Client: A tryptophan on one of the target's helices stands out at this site. The target is an HNH nuclease domain-containing protein from Mycobacteriales: MVTLPPTVPDRVVEAFWAKVVQASSPDGCWIFTGAISSPDGYGRINFRVDGKQYSVSAHRFALMLSGVDIADAEVVADHRCNEPLCVRVGCTHVIASTRAANMGYASRTGRARGTRPGLDTQTRSRVQRSRDVRAAVADGWDETAYRLAAQRPVNPLGQPSLFDTPRNVSRKREP

Our starting minibinder has 64 residues: MRELRKAINSYSIVAELFGLALAAIEAGTYRAPQSPEDALGWFERILERLAEKIARLEREELRQ

In silico complex, binder last:
């Protein structure tokens, strides 16, 4: 469950957008270049209001700014673009969905089946992939650098298998 | 030059999100905990500050 202050200060919203790099293509991702959560590789924004600490995933923060009630336990964020650092709200990028629909989607796409033995030892963790992507666009969008960073294989999130390091107990990296 | 591009990119991103929030308010599907008035205020203030920053950076470029 996400806890939010009643009003998010302007400075927090401005700091969020300052960390977003827009892809050059019209339908491209918006990459969050701030903090990265372990072990899911999502972006994260941390801030204080009136002495209380708050923490929100970056893509859920973007959904909230677009009008979504991210504090509702039945609302989950889904990356249709399969880029964990993407914070672009839209039907081909980050959308709000129900928990049940999100689990069904992950099952159909192989994510819930994420026991895929035999992965090459050169795969990255999701956090490592996110760090590589963040570094690739740190100075502005660079299509070649992004593609190189994004395309190297990753161990599927939420796959506690013999051949995969145990993640947390999370479902779809917390479905 | 880099700062100007960054400010223009930020403006574009915020404007797109503003449009989504406006559409949600207009459609009656806005559900965020922050009031619609507070959310619209954010967007307006941020866009105004970015526009002022862009104008300042453009003036600095023209001095060269």
């Amino acid at each position: 469950m996400v806890t939010l202050p009643p009003t998010v200060p302007d400075r927090v919203v401005e700091a969020f957008w300052a960390k977003v790099v827009q892809a050059s293509s019209p339908d491209g991702c918006w990459i969050f270049t701030g903090a990265i959560s372990s072990p899911d590789g999502y972006g994260r924004i941390n801030f204080r209001v009136d002495g209380k600490q708050y923490s929100v995933s970056a893509h859920r923060f973007a959904l909230m700014l677009s009008g979504v009630d991210i504090a509702d336990a039945e609302v989950v964020a889904d990356h249709r673009c399969n880029e964990p650092l993407c914070v672009r709200v839209g039907c081909t990028h980050v959308i709000a969905s129900t928990r049940a629909a999100n689990m069904g989607y992950a099952s159909r796409t192989g994510r819930a089946r994420g026991t895929r033995p035999g992965l090459d030892t050169q795969t990255r963790s999701r956090v490592q992939r996110s760090r590589d992507v963040r570094a690739a666009v740190a100075d502005g969008w660079d299509e070649t650098a992004y593609r190189l960073a994004a395309q190297r294989p990753v161990n599927p999130l939420g796959q506690p298998s013999l051949f995969d390091t145990p993640r947390n107990v999370s479902r779809k990296r917390e479905p | 030059m880099r700062e100007l591009r960054k400010a223009i990119n930020s403006y574009s991103i915020v404007a797109e999100l503003f449009g989504l929030a406006l559409a949600a308010i207009e459609a009656g599907t806005y559900r965020a905990p922050q009031s619609p008035e507070d959310a619209l205020g954010w967007f307006e203030r941020i866009l105004e500050r970015l526009a002022e920053k862009i104008a300042r950076l453009e003036r600095e470029e023209l001095r060269q």

Consultant: That is target Trp17, which meets the binder's helix 1. A binder loop and helix 2 complete the interface. Every structure here is predicted, and every binding verdict is computed from those structures rather than measured.

Client: Round one combines Ile13→Trp, Ala32→Leu and Ile46→Lys. Binder Ile13 rests against target Trp17, Val20, Gln22 and Trp30, Ala32 pairs backbones with target Gly67, and Ile46 meets target Val13 and Glu14. Does this cost us binding?

Consultant: Yes, predicted binding falls sharply, with no reliable placement. Added bulk or charge could be responsible. The start remains our working design.

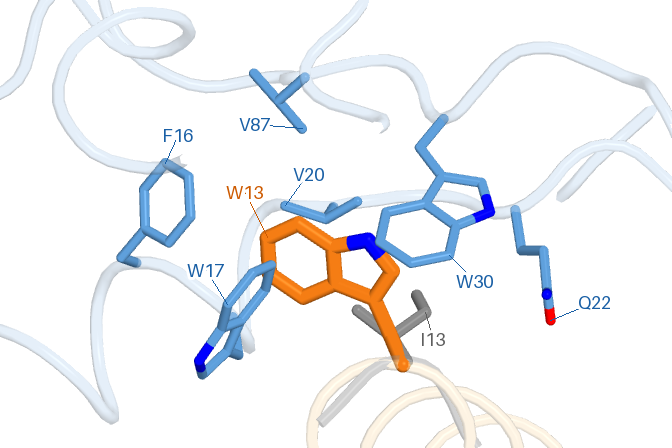
Ile13→Trp is overlaid on the earlier pose near target Trp17 and Trp30, with the old side chain gray, the new one orange and target residues blue. The close-ups each come from a single predicted structure, whose polar contacts are dashed; the text counts only contacts that most of the models share.

Client: Binder Glu16 lies against target Trp30 and forms a salt bridge with target Arg88. With Glu16→Lys, does the binder hold on differently?

Consultant: Yes, it loses hold in the prediction, so glutamate stays. Lysine keeps target Trp30 and hydrogen-bonds to target Gln22, but repulsion from the nearby arginine probably outweighs that.

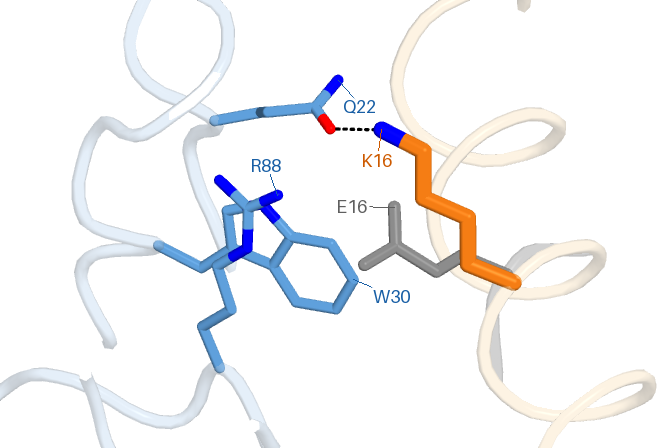
Glu16→Lys is shown with target Gln22, Trp30 and Arg88.

Client: In the binder loop, Tyr30 contacts target Gly67, while Gln34 grazes target Pro6, Thr7 and Val8. Is Tyr30→Gln with Gln34→Arg a weaker or stronger partner?

Consultant: Much weaker, the prediction suggests, and its position is uncertain. Losing the ring or adding charge might unsettle the loop.

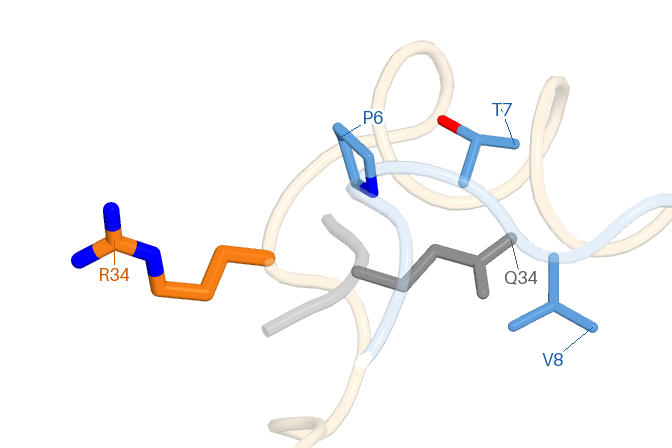
Gln34→Arg is overlaid on the earlier pose near target Pro6, Thr7 and Val8.

Client: Which way does affinity move with Ser10→Ile, Val14→Gln and Gln34→His? Binder Ser10 brushes target Trp17, Val14 presses against it, and Gln34 skims the target loop.

Consultant: Steeply downward, as computed, with no convincing complex. Polar glutamine may suit the tryptophan's face poorly, but that mutation isn't isolated.

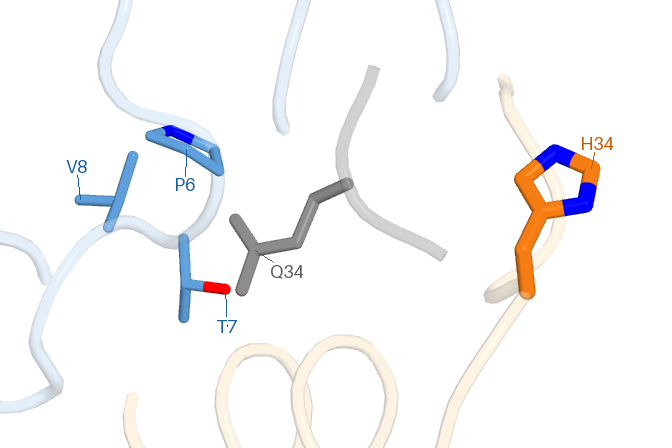
Gln34→His is overlaid on the earlier pose near target Pro6, Thr7 and Val8.

Client: Binder Lys6, in helix 1, has no consistent target contact. Is Lys6→Val an upgrade?

Consultant: No, a large predicted downgrade, without a dependable pose. The contacts don't explain it.

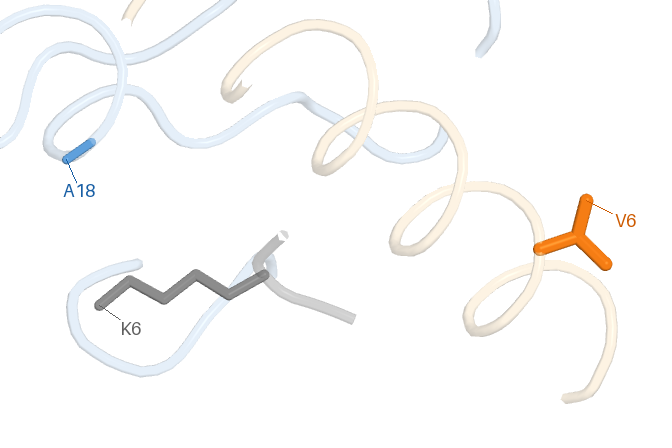
Lys6→Val is overlaid on the earlier pose beside target Ala18.

Client: Binder Phe43, in helix 2, leans on target Leu65. Your verdict on Phe43→Leu: tighter, looser or the same?

Consultant: Far looser in the model, with no settled placement. Leucine is still hydrophobic, so the ring's shape or reach may matter.

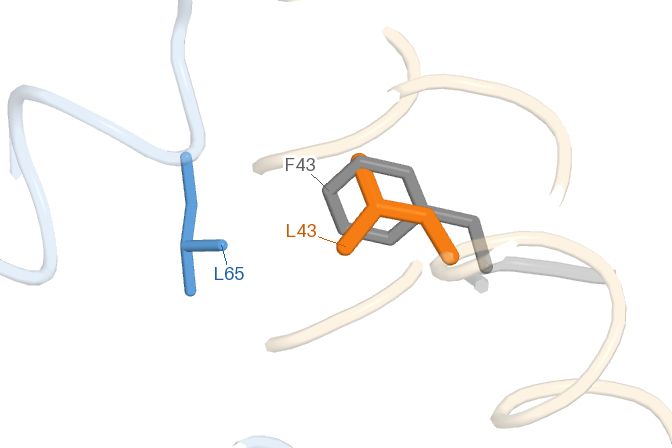
Phe43→Leu is shown beside target Leu65.

Client: Do Lys6→Ile, Glu16→Asp and Arg31→Glu cost us anything? Binder Lys6 lacks a steady partner, Glu16 bridges to target Arg88, and Arg31 pairs backbones with target Gly67 while touching target Asp69.

Consultant: Yes, much predicted binding is lost, along with a clear pose. Aspartate may be too short for the bridge, and the new glutamate may repel target Asp69.

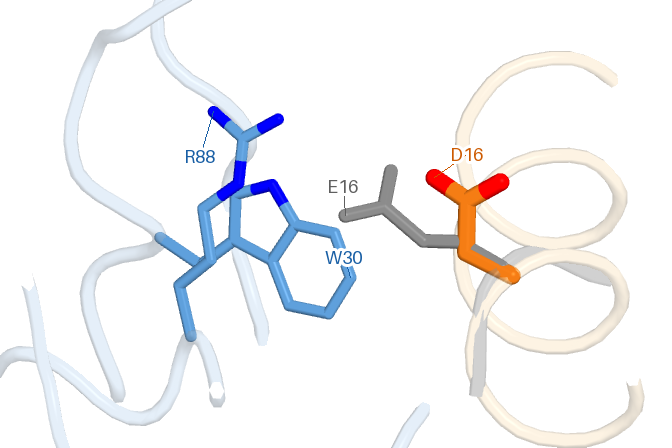
Glu16→Asp is overlaid on the earlier pose near target Trp30 and Arg88.

Client: Binder Trp42 contacts target Val8, Val13, Met64 and Leu65, hydrogen-bonding to that Val8's backbone. Binder Arg45 forms a salt bridge with target Asp10. Do Trp42→Tyr and Arg45→Gly change the hold?

Consultant: Yes, the modelled hold is far poorer and the docking unreliable. Glycine removes the charged side chain and may weaken helix 2, though tyrosine could contribute.

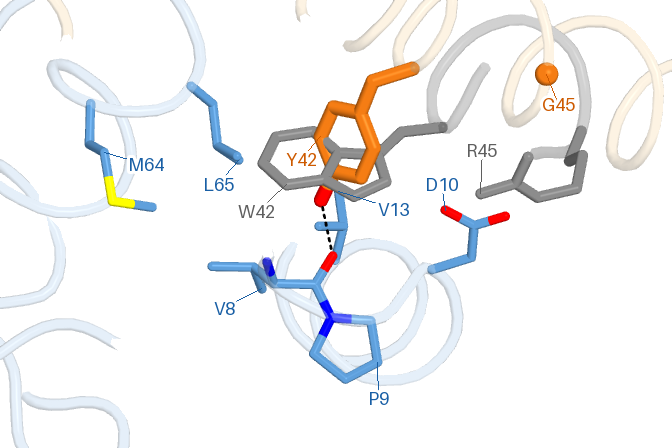
Trp42→Tyr and Arg45→Gly are shown with target Val8, Asp10, Val13 and Leu65.

Client: Binder Ala21 sits against target Ser66, and Gln34 lightly meets the target loop. Is Ala21→Val with Gln34→Glu weaker or stronger?

Consultant: Far weaker by prediction, with no trustworthy arrangement. Branched valine may crowd the serine, or the added charge may be unwelcome.

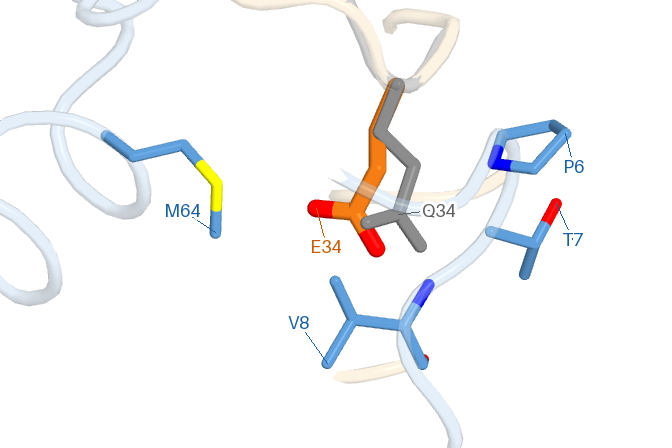
Gln34→Glu is overlaid on the earlier pose near target Pro6, Thr7, Val8 and Met64.

Client: Where does affinity go with Ile46→Lys alone, replacing the side chain against target Val13 and Glu14?

Consultant: Sharply downward in the model, leaving no clear pose. Hydrophobic packing on the valine apparently matters more than a possible charge pair with the glutamate.

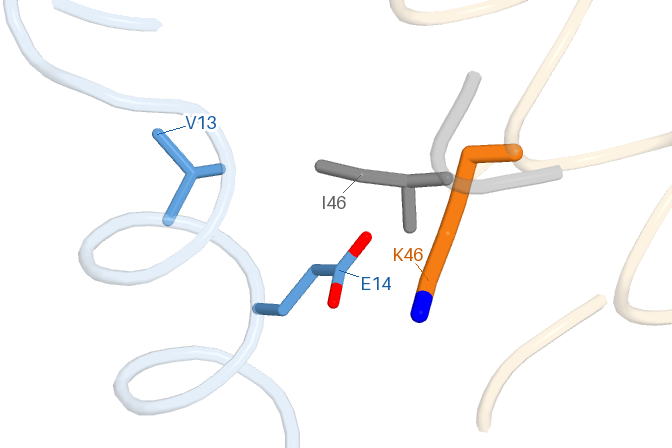
Ile46→Lys is shown with target Val13 and Glu14.

Client: Is Ala24→Glu with Arg45→Lys and Arg49→Glu an upgrade? Binder Ala24 just reaches target Ser66. Both arginines bridge to target Asp10, and Arg49 also to target Glu14.

Consultant: No, a severe predicted downgrade, with no credible complex. Placing glutamate opposite the target's acids is a plausible cause, though not separable here.

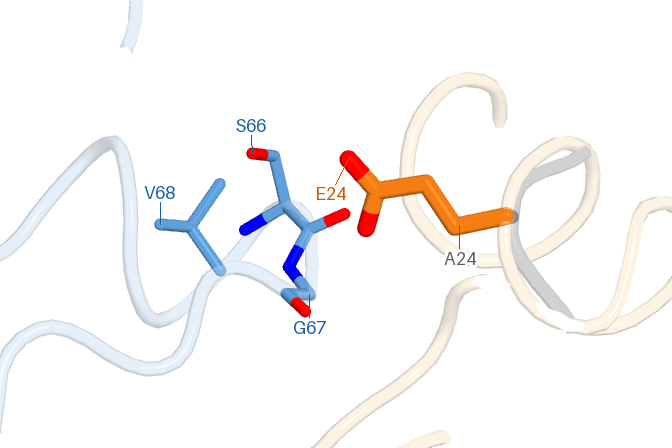
Ala24→Glu is overlaid on the earlier pose near target Ser66, Gly67 and Val68.

Client: Your verdict on Ser12→Asp, Ile13→Met and Ala21→Ile? Binder Ser12 grazes target Gln22, Ile13 meets target Trp17 and Trp30, and Ala21 touches target Ser66.

Consultant: Much looser, as computed, and not reliably placed. Crowding at binder position 21 is again one possibility.

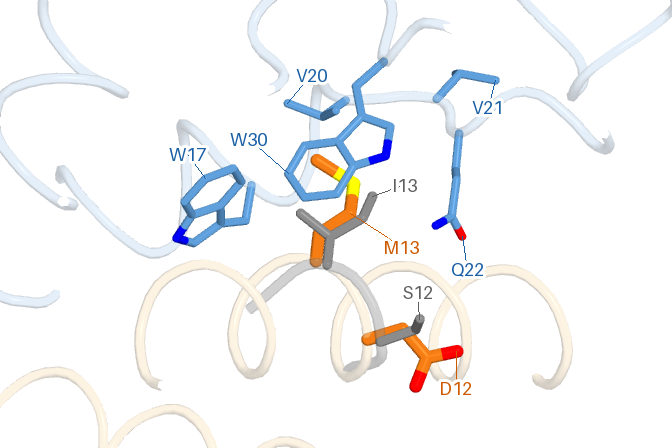
Ile13→Met and Ser12→Asp are overlaid on the earlier pose near target Trp17, Gln22 and Trp30.

Client: Trp42→Ser removes the ring lying against target Val8, Val13, Met64 and Leu65. Does the binder hold on differently?

Consultant: Yes, it is predicted to hold far better, and this becomes the working design. Serine trades the ring's contacts for a hydrogen bond to target Asp10. Binder Leu17 also stops packing against target Trp30, and binder Arg45 against target Asp10. Perhaps a small polar residue lets helix 2 sit more comfortably beside that acid, despite the lost packing.

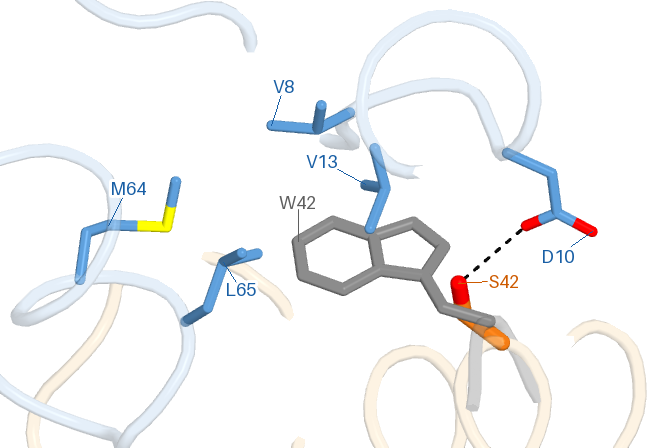
Trp42→Ser is shown with target Val8, Asp10, Val13, Met64 and Leu65.

Client: Do Glu16→Tyr, Ala21→His and Arg31→Tyr cost us binding? Binder Glu16 engages target Trp30 and Arg88, Ala21 meets target Ser66, and Arg31 bonds to target Gly67's backbone.

Consultant: Yes, the expected loss is large, and no firm pose emerges. Removing the salt bridge or enlarging the alanine could explain it. We keep the working design.

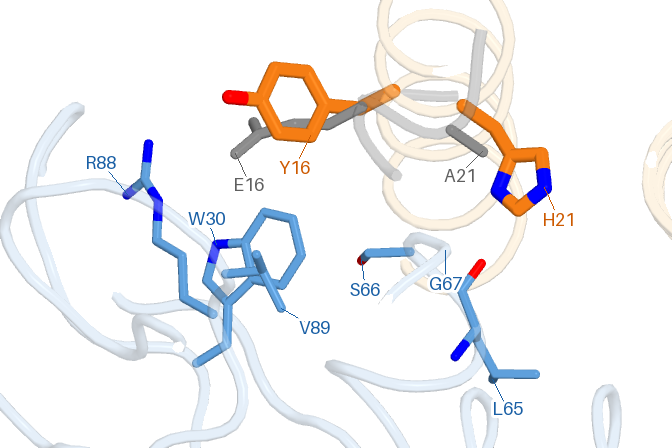
Ala21→His and Glu16→Tyr are shown with target Trp30, Ser66 and Arg88.

Client: Binder Leu17 now touches target Trp17, Leu65, Ser66 and Val89, while Pro33 skims target Pro6 and Asp69. Is Leu17→Ile with Pro33→Gln weaker or stronger?

Consultant: Stronger, the prediction suggests, so both carry forward. Isoleucine exchanges target Ser66 for target Trp30, glutamine brushes target Leu4, Pro5 and Pro6, and binder Asp38 gains a hydrogen bond to target Thr7. Better hydrophobic fit or a freer loop could be responsible.

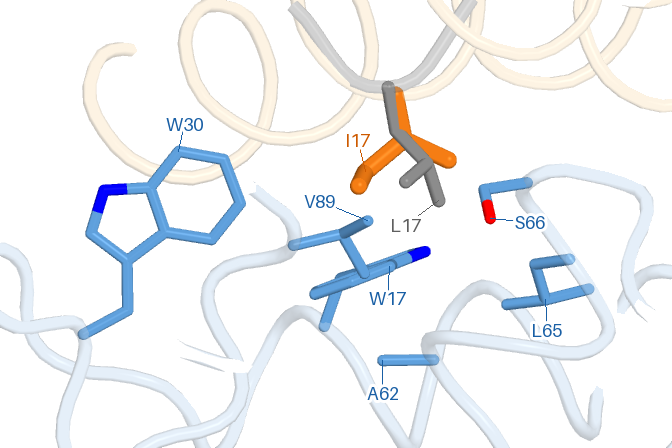
Leu17→Ile is shown with target Trp17, Trp30, Leu65 and Val89.

Client: Which way does affinity move with Ile13→Gln, Gln34→Met and Phe43→His? Binder Ile13 contacts target Trp17, Val20, Gln22 and Trp30. Binder Gln34 now touches target Thr7 and bonds to target Val8's backbone, and Phe43 meets target Leu65.

Consultant: Upward in the model, and all three join the working design. Binder Gln13 gives up target Val20 but keeps both tryptophans and hydrogen-bonds to target Gln22. Methionine loses the backbone bond but lies along target Thr7 and Val8. Histidine keeps a ring against target Leu65 and bonds to its backbone.

Binder Lys6 now touches target Ala18 and bonds to the backbones of target Trp17 and Val20. Meanwhile, binder Ile17 loses target Trp30, and Ile46 loses a contact with target Asp10. The added hydrogen bonds may explain the gain, but no single mutation can take credit.

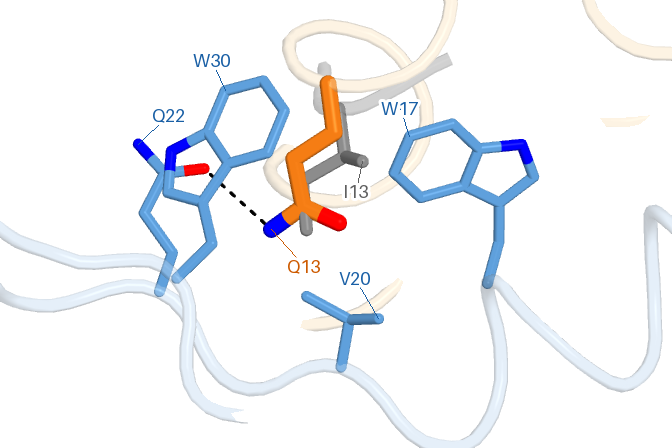
Ile13→Gln is shown with target Trp17, Val20, Gln22 and Trp30.

Client: Is Glu16→Ala with Ala24→Pro and Gln33→Met an upgrade? Binder Glu16 still engages target Trp30 and Arg88, and Ala24 grazes target Ser66. Binder Gln33 now contacts target Leu4, Pro6 and Met64, and bonds to target Pro5's backbone.

Consultant: No, a major predicted downgrade, with uncertain placement. The salt bridge and side-chain hydrogen bond can no longer form, and proline may distort helix 1.

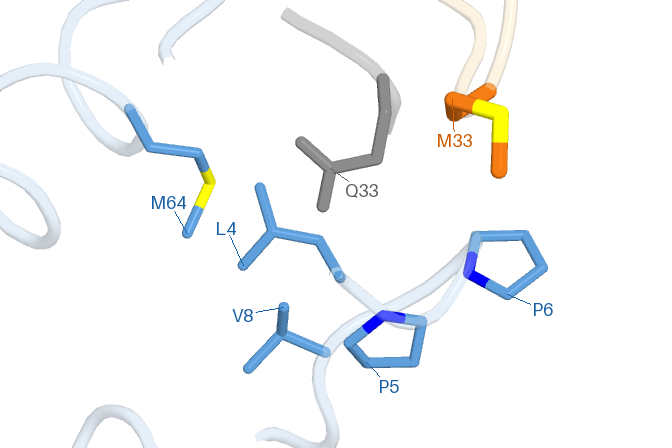
Gln33→Met is overlaid on the earlier pose near target Leu4, Pro5, Pro6 and Met64.

Client: Which design ranks best overall?

Consultant: The one carrying Ile13→Gln, Leu17→Ile, Pro33→Gln, Gln34→Met, Trp42→Ser and Phe43→His. Its interface is confidently modelled, and its predicted binding is far better than the start's: MRELRKAINSYSQVAEIFGLALAAIEAGTYRAQMSPEDALGSHERILERLAEKIARLEREELRQ

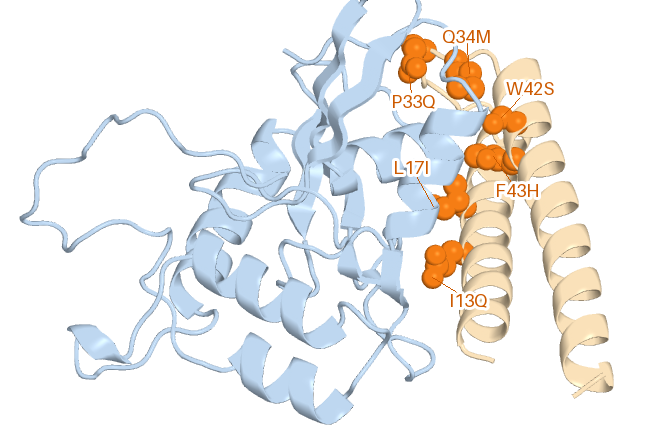
The final complex shows the target in pale blue, the binder in pale orange, and side chains that differ from the start as orange spheres.

Client: So what does this target want from a binder?

Consultant: On helix 1, the predictions favor hydrophobic side chains at 14, 17 and 20 over target Trp17 and Val89, and glutamate at 16 opposite target Arg88. They also favor Lys6, Gln13 and probably a small residue at 21.

In the binder loop, they favor backbone pairing from 31 and 32 to target Gly67, with Gln33 and Met34 along the target's N-terminal stretch. On helix 2, they favor small, polar Ser42, a ring at 43, hydrophobic Ile46, and arginines at 45 and 49 facing the acidic patch of target Asp10 and Glu14.

Single mutations argue against lysine at binder positions 16 or 46, valine at 6, leucine at 43 and tryptophan at 42. The other preferences rest on grouped mutations or modelled contacts alone, so they are less certain.